# Mutating a nanobody against a DNA polymerase sliding clamp

The target was the DNA polymerase sliding clamp from Thermoprotei.

Target sequence: MTVKCEAYLVEEALQSIKNALLKYLQASCKRVLAMVRLTGQRRVRIDFYGLYNYYEGTESFPRFIDAYSYAVQCTSLDTVSQVLGGVVSEGGESGYQLVLSIERFEDVCREVSIQSEEQS

Starting nanobody, numbered sequentially along the chain: QVQLQESGGGLVQPGGSLTLSCAASGYTSGIKIRGWFRQAPGKENEGVAAIYIRSGATTYADSVKGRFTISRDNAKDTVYLRMNSLKPEDTAIYYCASGYPYGNDPALVDYWGQGTQVTVSS

The predicted pose of the binder on its target:
């Protein structure tokens, strides 16, 4: 069975998985940064299980993995990685993980804080 | 999924001691680092201690070095934080944490528990 790739569905899928990441970061940035400062780690690893709880399903993509799989098939792993701001690879409990540099992670955390203030 | 359960918190006088425990369950085989962070009222989250499960290597926040000791019991999937010479500024909710390192970099902490309260008060 071939997947029918529609531009509007690709955009919906990419936006929905990115929104899950942003919500995860809104909830988690301060705790993750505290541990990063302790360990001196240069990269941040986010297991996809951490994202699933923050995913708001769409009619087309009820689950995070539905949107993720569609986006990867209709674009590429590199494109999805770029949208999420890191590198998606195999690993962790879910089998998938997103890895960001600390510099990139801090940038995204700052953006999330600004966005939260504007909405409040 | 990994589930973490803290225990051992309580009220203690300055100079006293307390030992916290954190049991892990679920998918634990890939976890390579465990640790503790704390949240005091009105303050930012602070990393306290971490231990690499295989090597036993540890790291501590400067504020607790010499007073706190992190240790592990790999057979029980449990880590401990022994806290000696407690001070009022150690008052916080203590959360245990677990993570999966990427390559040779220190680990990201992926999971944390509900927390246990430690109160140091005269």
């Amino acid at each position: 069975m071939t997947v029918k790739c529609e531009a509007y569905l690709v955009e919906e899928a990419l936006q929905s998985i990115k929104n899950a990441l942003l919500k995860y970061l809104q909830a988690s940035c301060k705790r993750v940064l505290a541990m990063v400062r302790l360990t001196g780690q240069r990269r941040v690893r986010i297991d996809f299980y951490g994202l699933y709880n923050y995913y708001e399903g769409t009619e087309s993509f009820p689950r995070f993995i539905d949107a993720y799989s569609y986006a990867v098939q209709c674009t590429s792993l590199d494109t999805v990685s770029q949208v999420l701001g890191g590198v998606v690879s195999e690993g962790g409990e879910s089998g998938y993980q997103l890895v960001l540099s600390i510099e990139r992670f801090e940038d995204v955390c700052r953006e999330v804080s600004i966005q939260s203030e504007e909405q409040s | 999924q990994v589930q973490l359960q803290e225990s051992g918190g309580g009220l203690v006088q300055p100079g006293g001691s307390l030992t916290l425990s954190c049991a892990a369950s679920g998918y634990t085989s890939g976890i390579k680092i465990r640790g503790w962070f704390r949240q005091a009222p009105g303050k930012e989250n602070e990393g306290v201690a971490a231990i690499y499960i295989r090597s036993g290597a540890t790291t501590y926040a400067d504020s607790v070095k010499g007073r706190f000791t992190i240790s592990r019991d790999n057979a029980k999937d449990t880590v401990y934080l022994r806290m000696n010479s407690l001070k009022p500024e150690d008052t916080a909710i203590y959360y245990c944490a677990s993570g999966y390192p990427y390559g040779n970099d220190p680990a990201l902490v992926d999971y944390w528990g509900q927390g246990t309260q430690v109160t140091v008060s005269s």

All structures and binding effects described here were predicted by computer, not measured.

## Tyrosine 100 to leucine, leucine 108 to isoleucine, aspartate 110 to asparagine

In the binder's CDR3 loop, Tyr100 lay against the target's Arg45, Leu108 grazed Gln41, and Asp110 formed a salt bridge with Arg45. Per the model, these mutations probably did not alter affinity, so the starting design remained the running best.

Ile108 settled against target residues Val32, Val44, Arg45 and Ile46, but Leu100 and Asn110 made only faint contact. The new packing may have offset the loss of the salt bridge and of hydrogen bonds to the target's Glu93.

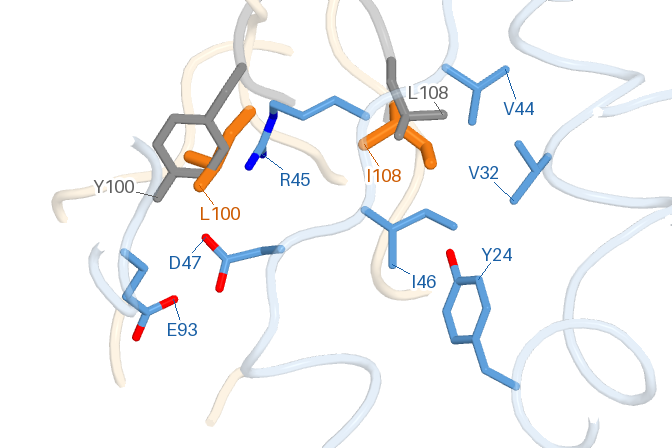
Leucine 108 to isoleucine and tyrosine 100 to leucine near target Val32, Arg45 and Glu93, with old side chains gray, new ones orange and target residues blue. Only one of the repeated predictions is pictured each time, with dashes for its possible hydrogen bonds; the discussion ignores those that don't recur across predictions.

## Aspartate 110 to tyrosine

This design changed only Asp110, the salt-bridge partner of the target's Arg45. With tyrosine there, predicted binding improved over the running best, and the mutation was carried forward.

The binder shifted its pose, and Tyr110 lay against the target's Met35, Val36 and Gln41, hydrogen-bonding to Thr39 and Gln41. Tyrosine plausibly suits this helix end because its ring covers nonpolar surface while its hydroxyl can reach polar neighbors.

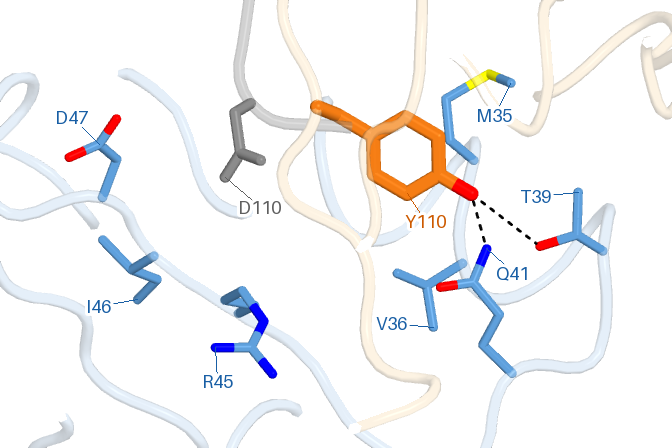
Aspartate 110 to tyrosine, with target Met35, Val36, Thr39, Gln41 and Arg45.

## Proline 101 to glycine, valine 109 to histidine

In CDR3, Pro101 had no lasting target contact, while Val109 rested on the target's Arg45. Predicted binding after both mutations was better than that of the running best, and both were kept.

His109 lay along the target strand from Arg45 to Asp47 and hydrogen-bonded to its backbone, while the binder's Leu108 gained a backbone-to-backbone bond with Arg45. Closer pairing with this strand may explain the gain. Gly101 made no contact, but its flexibility could have contributed.

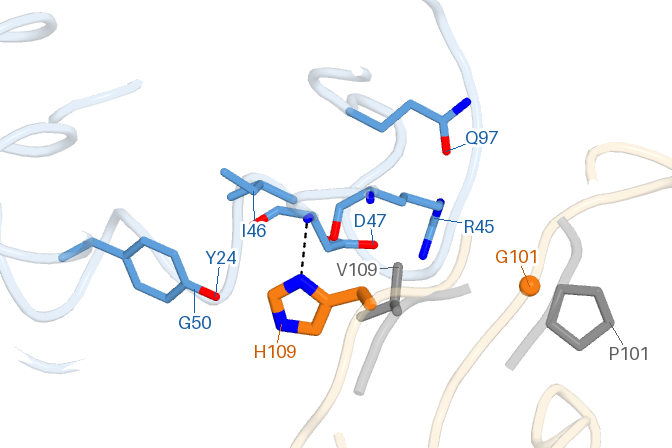
Valine 109 to histidine and proline 101 to glycine, with target Arg45, Ile46 and Asp47.

## Threonine 59 to valine, leucine 108 to glutamine

Thr59 in CDR2 touched the target's Leu38, while Leu108 leaned on Gln41 and bonded to the Arg45 backbone. The variant was predicted to be just as able to bind, and was set aside.

Val59, similar in shape to threonine, still met Leu38, whereas Gln108 only brushed Arg45. The contacts do not explain why that loss was tolerated.

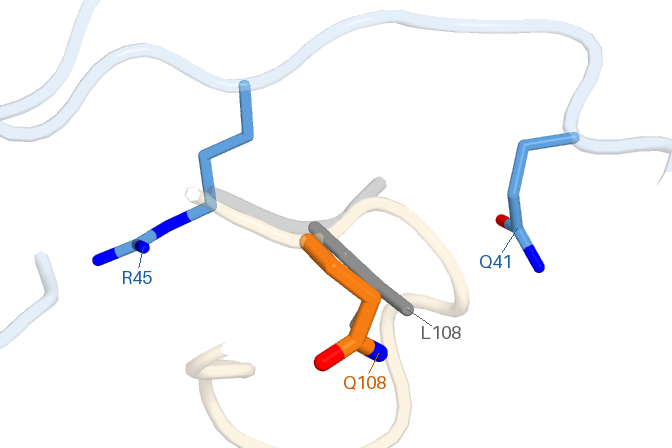
Leucine 108 to glutamine, with target Gln41 and Arg45.

## Alanine 107 to glutamate, tyrosine 110 to histidine

Ala107 in CDR3 sat against the target's Arg43 and Arg45, while Tyr110 covered Met35 and Val36 and bonded to Gln41. According to the model, this pair probably lowered affinity, and it was dropped.

The pose shifted, taking His110 to the target's Asp47 and Tyr49. Glu107 bonded to the Asp47 backbone but brought the two negative side chains close together. Repulsion, the lost tyrosine contacts or both could be responsible.

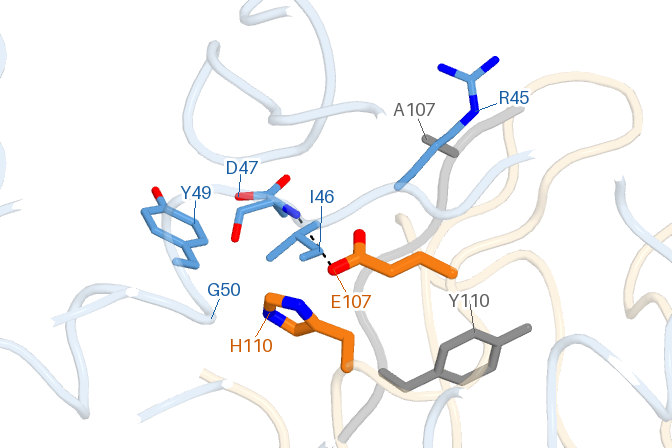
Alanine 107 to glutamate and tyrosine 110 to histidine, with the old binder laid onto the new pose near target Arg45, Asp47 and Tyr49.

## Histidine 109 to serine

The binder's His109 ran along target residues Arg45 to Asp47, bonding to their backbone. With serine in its place, computed binding held steady versus the running best, so histidine stayed.

Ser109 hydrogen-bonded to Arg45, and the binder's Glu44 gained a salt bridge with the target's Lys30. These polar contacts may have made up for the missing ring.

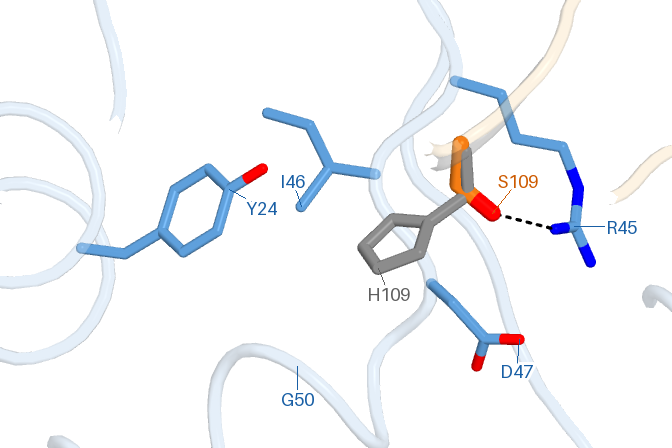
Histidine 109 to serine, with target Arg45, Ile46 and Asp47.

## Tyrosine 102 to threonine, tyrosine 111 to lysine

Both CDR3 tyrosines faced one target loop, Tyr102 lying over Gly91 and Gly92 and Tyr111 hydrogen-bonding to Glu93. Modelled binding after the mutations was on par with that of the running best, and neither was adopted.

Thr102 only skimmed the target's Arg45, and Lys111 found no stable partner. This suggests that those loop contacts contributed little.

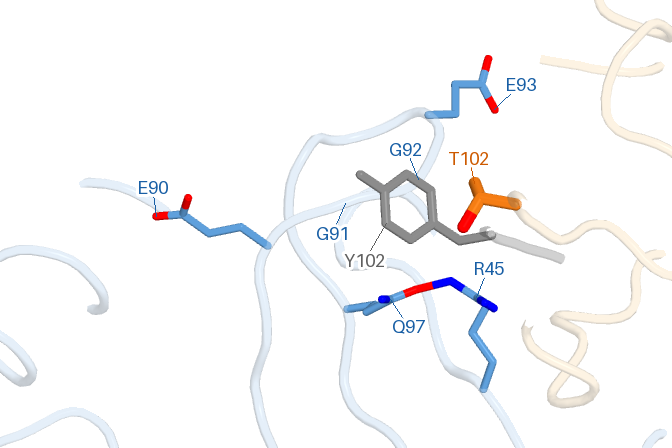
Tyrosine 102 to threonine, with target Arg45, Gly91, Gly92 and Glu93.

## Tyrosine 27 to glutamate, alanine 97 to leucine

Tyr27 in CDR1 rested on the target's Glu93, and Ala97 at the base of CDR3 touched Met35. This variant was expected to leave the binder less able to bind, and was discarded.

Glu27 scarcely reached Glu93, while Leu97 still met Met35. The binder's Ile33 and Tyr95 lost their respective holds on the target's Thr39 and Arg31. The larger leucine may have nudged the binder off the helix, or the two glutamates may have repelled each other.

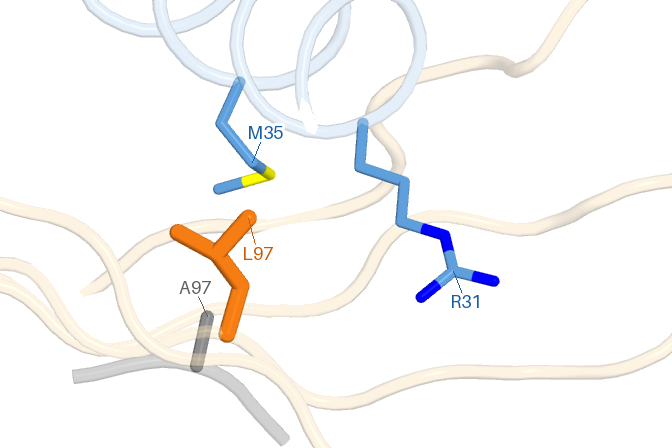
Alanine 97 to leucine, with target Arg31 and Met35.

## Arginine 54 to serine, tyrosine 100 to valine, proline 106 to aspartate

Arg54 in CDR2 had no steady partner. In CDR3, Tyr100 now only grazed the target's Arg45, and Pro106 brushed Gln41 and Arg43. Per the model, these mutations probably boosted affinity, and all three entered the running best.

Asp106 formed a salt bridge with Arg43 and a backbone hydrogen bond to Gln41. The Val100 backbone bonded to Arg45, Ser54 stayed out of contact, and the binder's Tyr52 gained a bond to the target's Thr39 backbone. An acid beside this arginine-rich stretch makes chemical sense, although no mutation was tested alone.

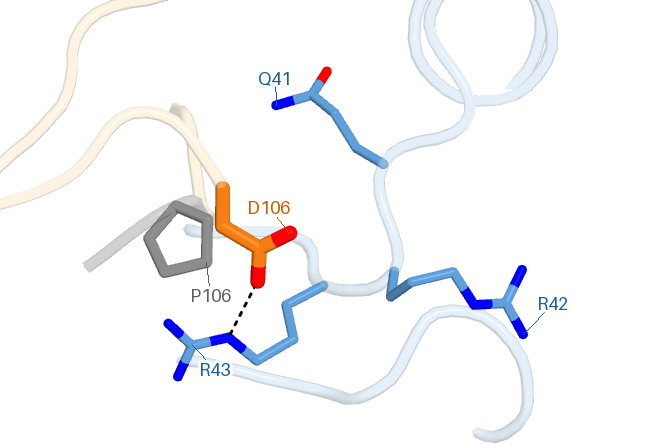
Proline 106 to aspartate, with target Gln41, Arg42 and Arg43.

## Tyrosine 102 to leucine, histidine 109 to valine

Tyr102 covered the target's Gly91 and Gly92, while His109 touched Tyr24 and bonded to the strand backbone at Arg45 and Asp47. With both replaced, predicted binding deteriorated versus the running best, which stayed unchanged.

Leu102 kept the glycine contacts. Val109 still touched Arg45 and Asp47 but lost the hydrogen bonds, along with contact to Tyr24 and Ile46, making it the likelier cause.

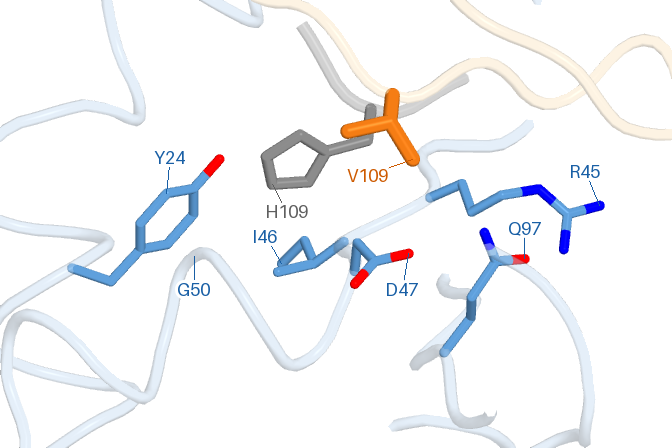
Histidine 109 to valine, with target Tyr24, Arg45, Ile46 and Asp47.

## Isoleucine 33 to tyrosine, alanine 107 to aspartate, histidine 109 to phenylalanine

Ile33 in CDR1 touched the target's Thr39, Ala107 sat against Arg43 and Val99, and His109 bonded to the strand. Computed binding after these mutations was worse than that of the running best, and none was kept.

Tyr33 still met Thr39, and Asp107 added a salt bridge with Arg43. Phe109 covered the strand without hydrogen-bonding to it, and the binder's Tyr52 lost its bond to Thr39. Packing and charge pairing perhaps could not replace those bonds, though the mutations' effects cannot be separated.

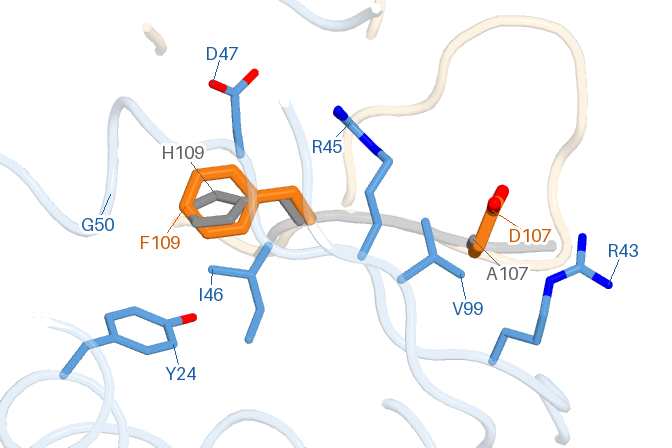
Histidine 109 to phenylalanine and alanine 107 to aspartate, with target Arg43, Arg45, Asp47 and Val99.

## Isoleucine 33 to glycine

This mutation removed a CDR1 side chain that rested on the target's Thr39. The variant was predicted to bind just as well, and the running best kept isoleucine.

Gly33 made no lasting contact, and the binder's Tyr52 and His109 lost their bonds to the backbones of target Thr39 and Arg45. Apparently none of these contacts was essential here.

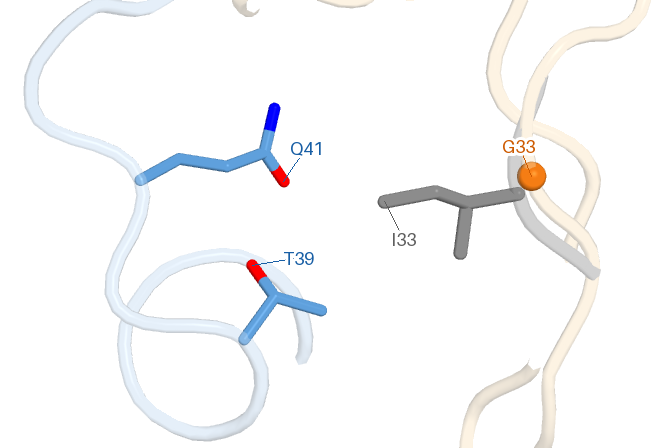
Isoleucine 33 to glycine, with target Thr39 and Gln41.

## Alanine 50 to valine, tyrosine 110 to arginine

Ala50 in CDR2 lightly touched the target's Met35, Leu38 and Thr39, while Tyr110 lay on Met35 and bonded to Gln41. By the model's estimate, this pair probably lowered affinity sharply, and it was rejected.

The pose shifted, with Val50 pressing on Leu38 and Thr39, and Arg110 moving to the target's Tyr49 and a salt bridge with Glu93. As with histidine earlier, position 110 left the helix. That seems a likely cost, though the extra bulk of Val50 may also have mattered.

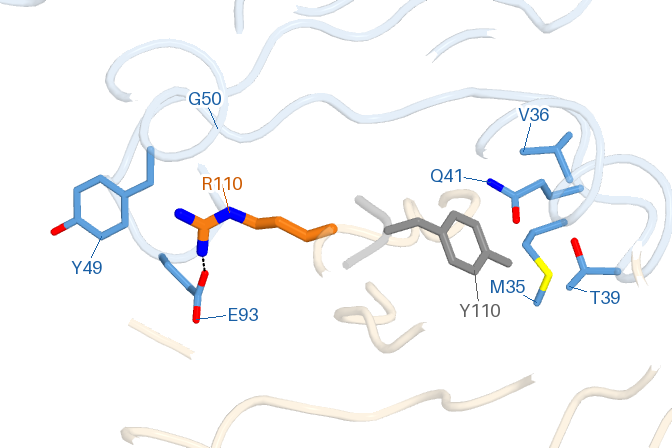
Tyrosine 110 to arginine, with target Met35, Gln41, Tyr49 and Glu93.

## Histidine 109 to glutamine

This design changed only His109, which touched the target's Tyr24 and paired with the strand from Arg45 to Asp47. With glutamine there, modelled binding deteriorated versus the running best, so histidine remained.

Gln109 kept the strand packing and the Asp47 bond, but lost the Tyr24 contact and the Arg45 bond. Serine, tolerated earlier, did bond to Arg45, so the longer, flexible glutamine may have seated the loop less well. That explanation is tentative, since the glycine 33 design lost the same bond without a predicted penalty.

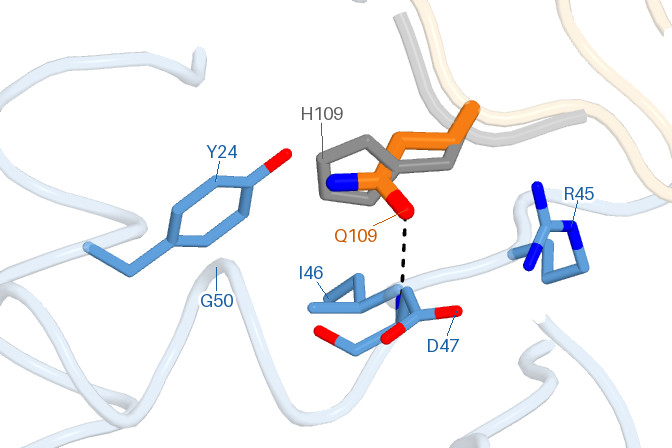
Histidine 109 to glutamine, with target Tyr24, Arg45, Ile46 and Asp47.

## Tyrosine 52 to tryptophan

Tyr52 in CDR2 hydrogen-bonded to the backbone of the target's Thr39. Predicted binding after the mutation was on par with that of the running best, and tyrosine stayed.

Trp52 leaned against Thr39 instead, its larger ring perhaps compensating for the lost bond.

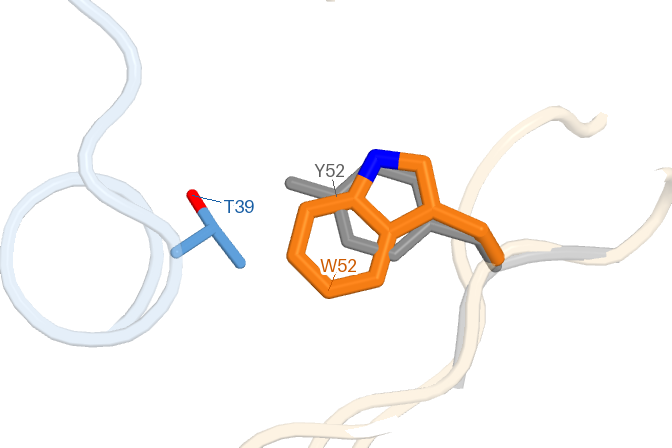
Tyrosine 52 to tryptophan, with target Thr39.

## The overall best design

The best design combined aspartate 110 to tyrosine, proline 101 to glycine, valine 109 to histidine, arginine 54 to serine, tyrosine 100 to valine and proline 106 to aspartate. It was predicted to bind far better than the start, with a confidently modelled interface.

Final sequence: QVQLQESGGGLVQPGGSLTLSCAASGYTSGIKIRGWFRQAPGKENEGVAAIYISSGATTYADSVKGRFTISRDNAKDTVYLRMNSLKPEDTAIYYCASGVGYGNDDALHYYWGQGTQVTVSS

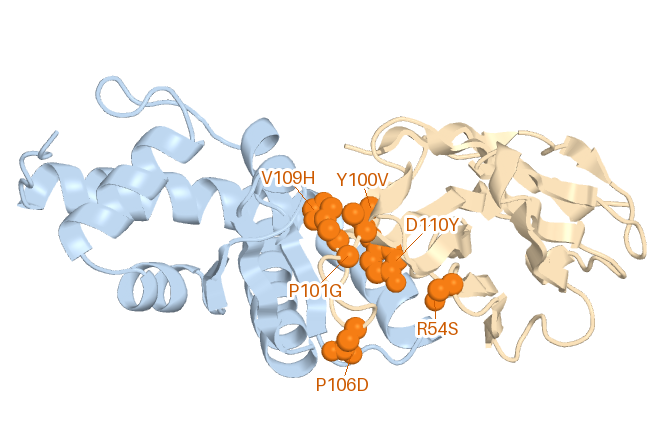
The whole final complex, with the target pale blue, the binder pale orange and side chains that differ from the start as orange spheres.

## What this target wants from a binder

The predictions favor a CDR3 that holds both the target helix around Met35 and the strand from Arg43 to Asp47. The clearest preference is tyrosine at binder position 110, covering Met35 and bonding to Gln41. At 109, they favor a compact hydrogen-bonding residue such as histidine, which serine matched in the one setting tried. Aspartate at 106, facing the target's Arg43, and glycine at 101 also appear favorable, though each arrived with other mutations. The binder's framework residues Phe37, Tyr95 and Trp112 add aromatic packing around the target's Arg31, but were never varied.

The predictions argue against glutamine at binder position 109. Less certainly, because they came in combinations, they also disfavor valine or phenylalanine at 109, histidine or arginine at 110, acids at 27 or 107, and larger side chains at 50 or 97. A new salt bridge was no guarantee of better predicted binding when the hold on the helix or strand was lost.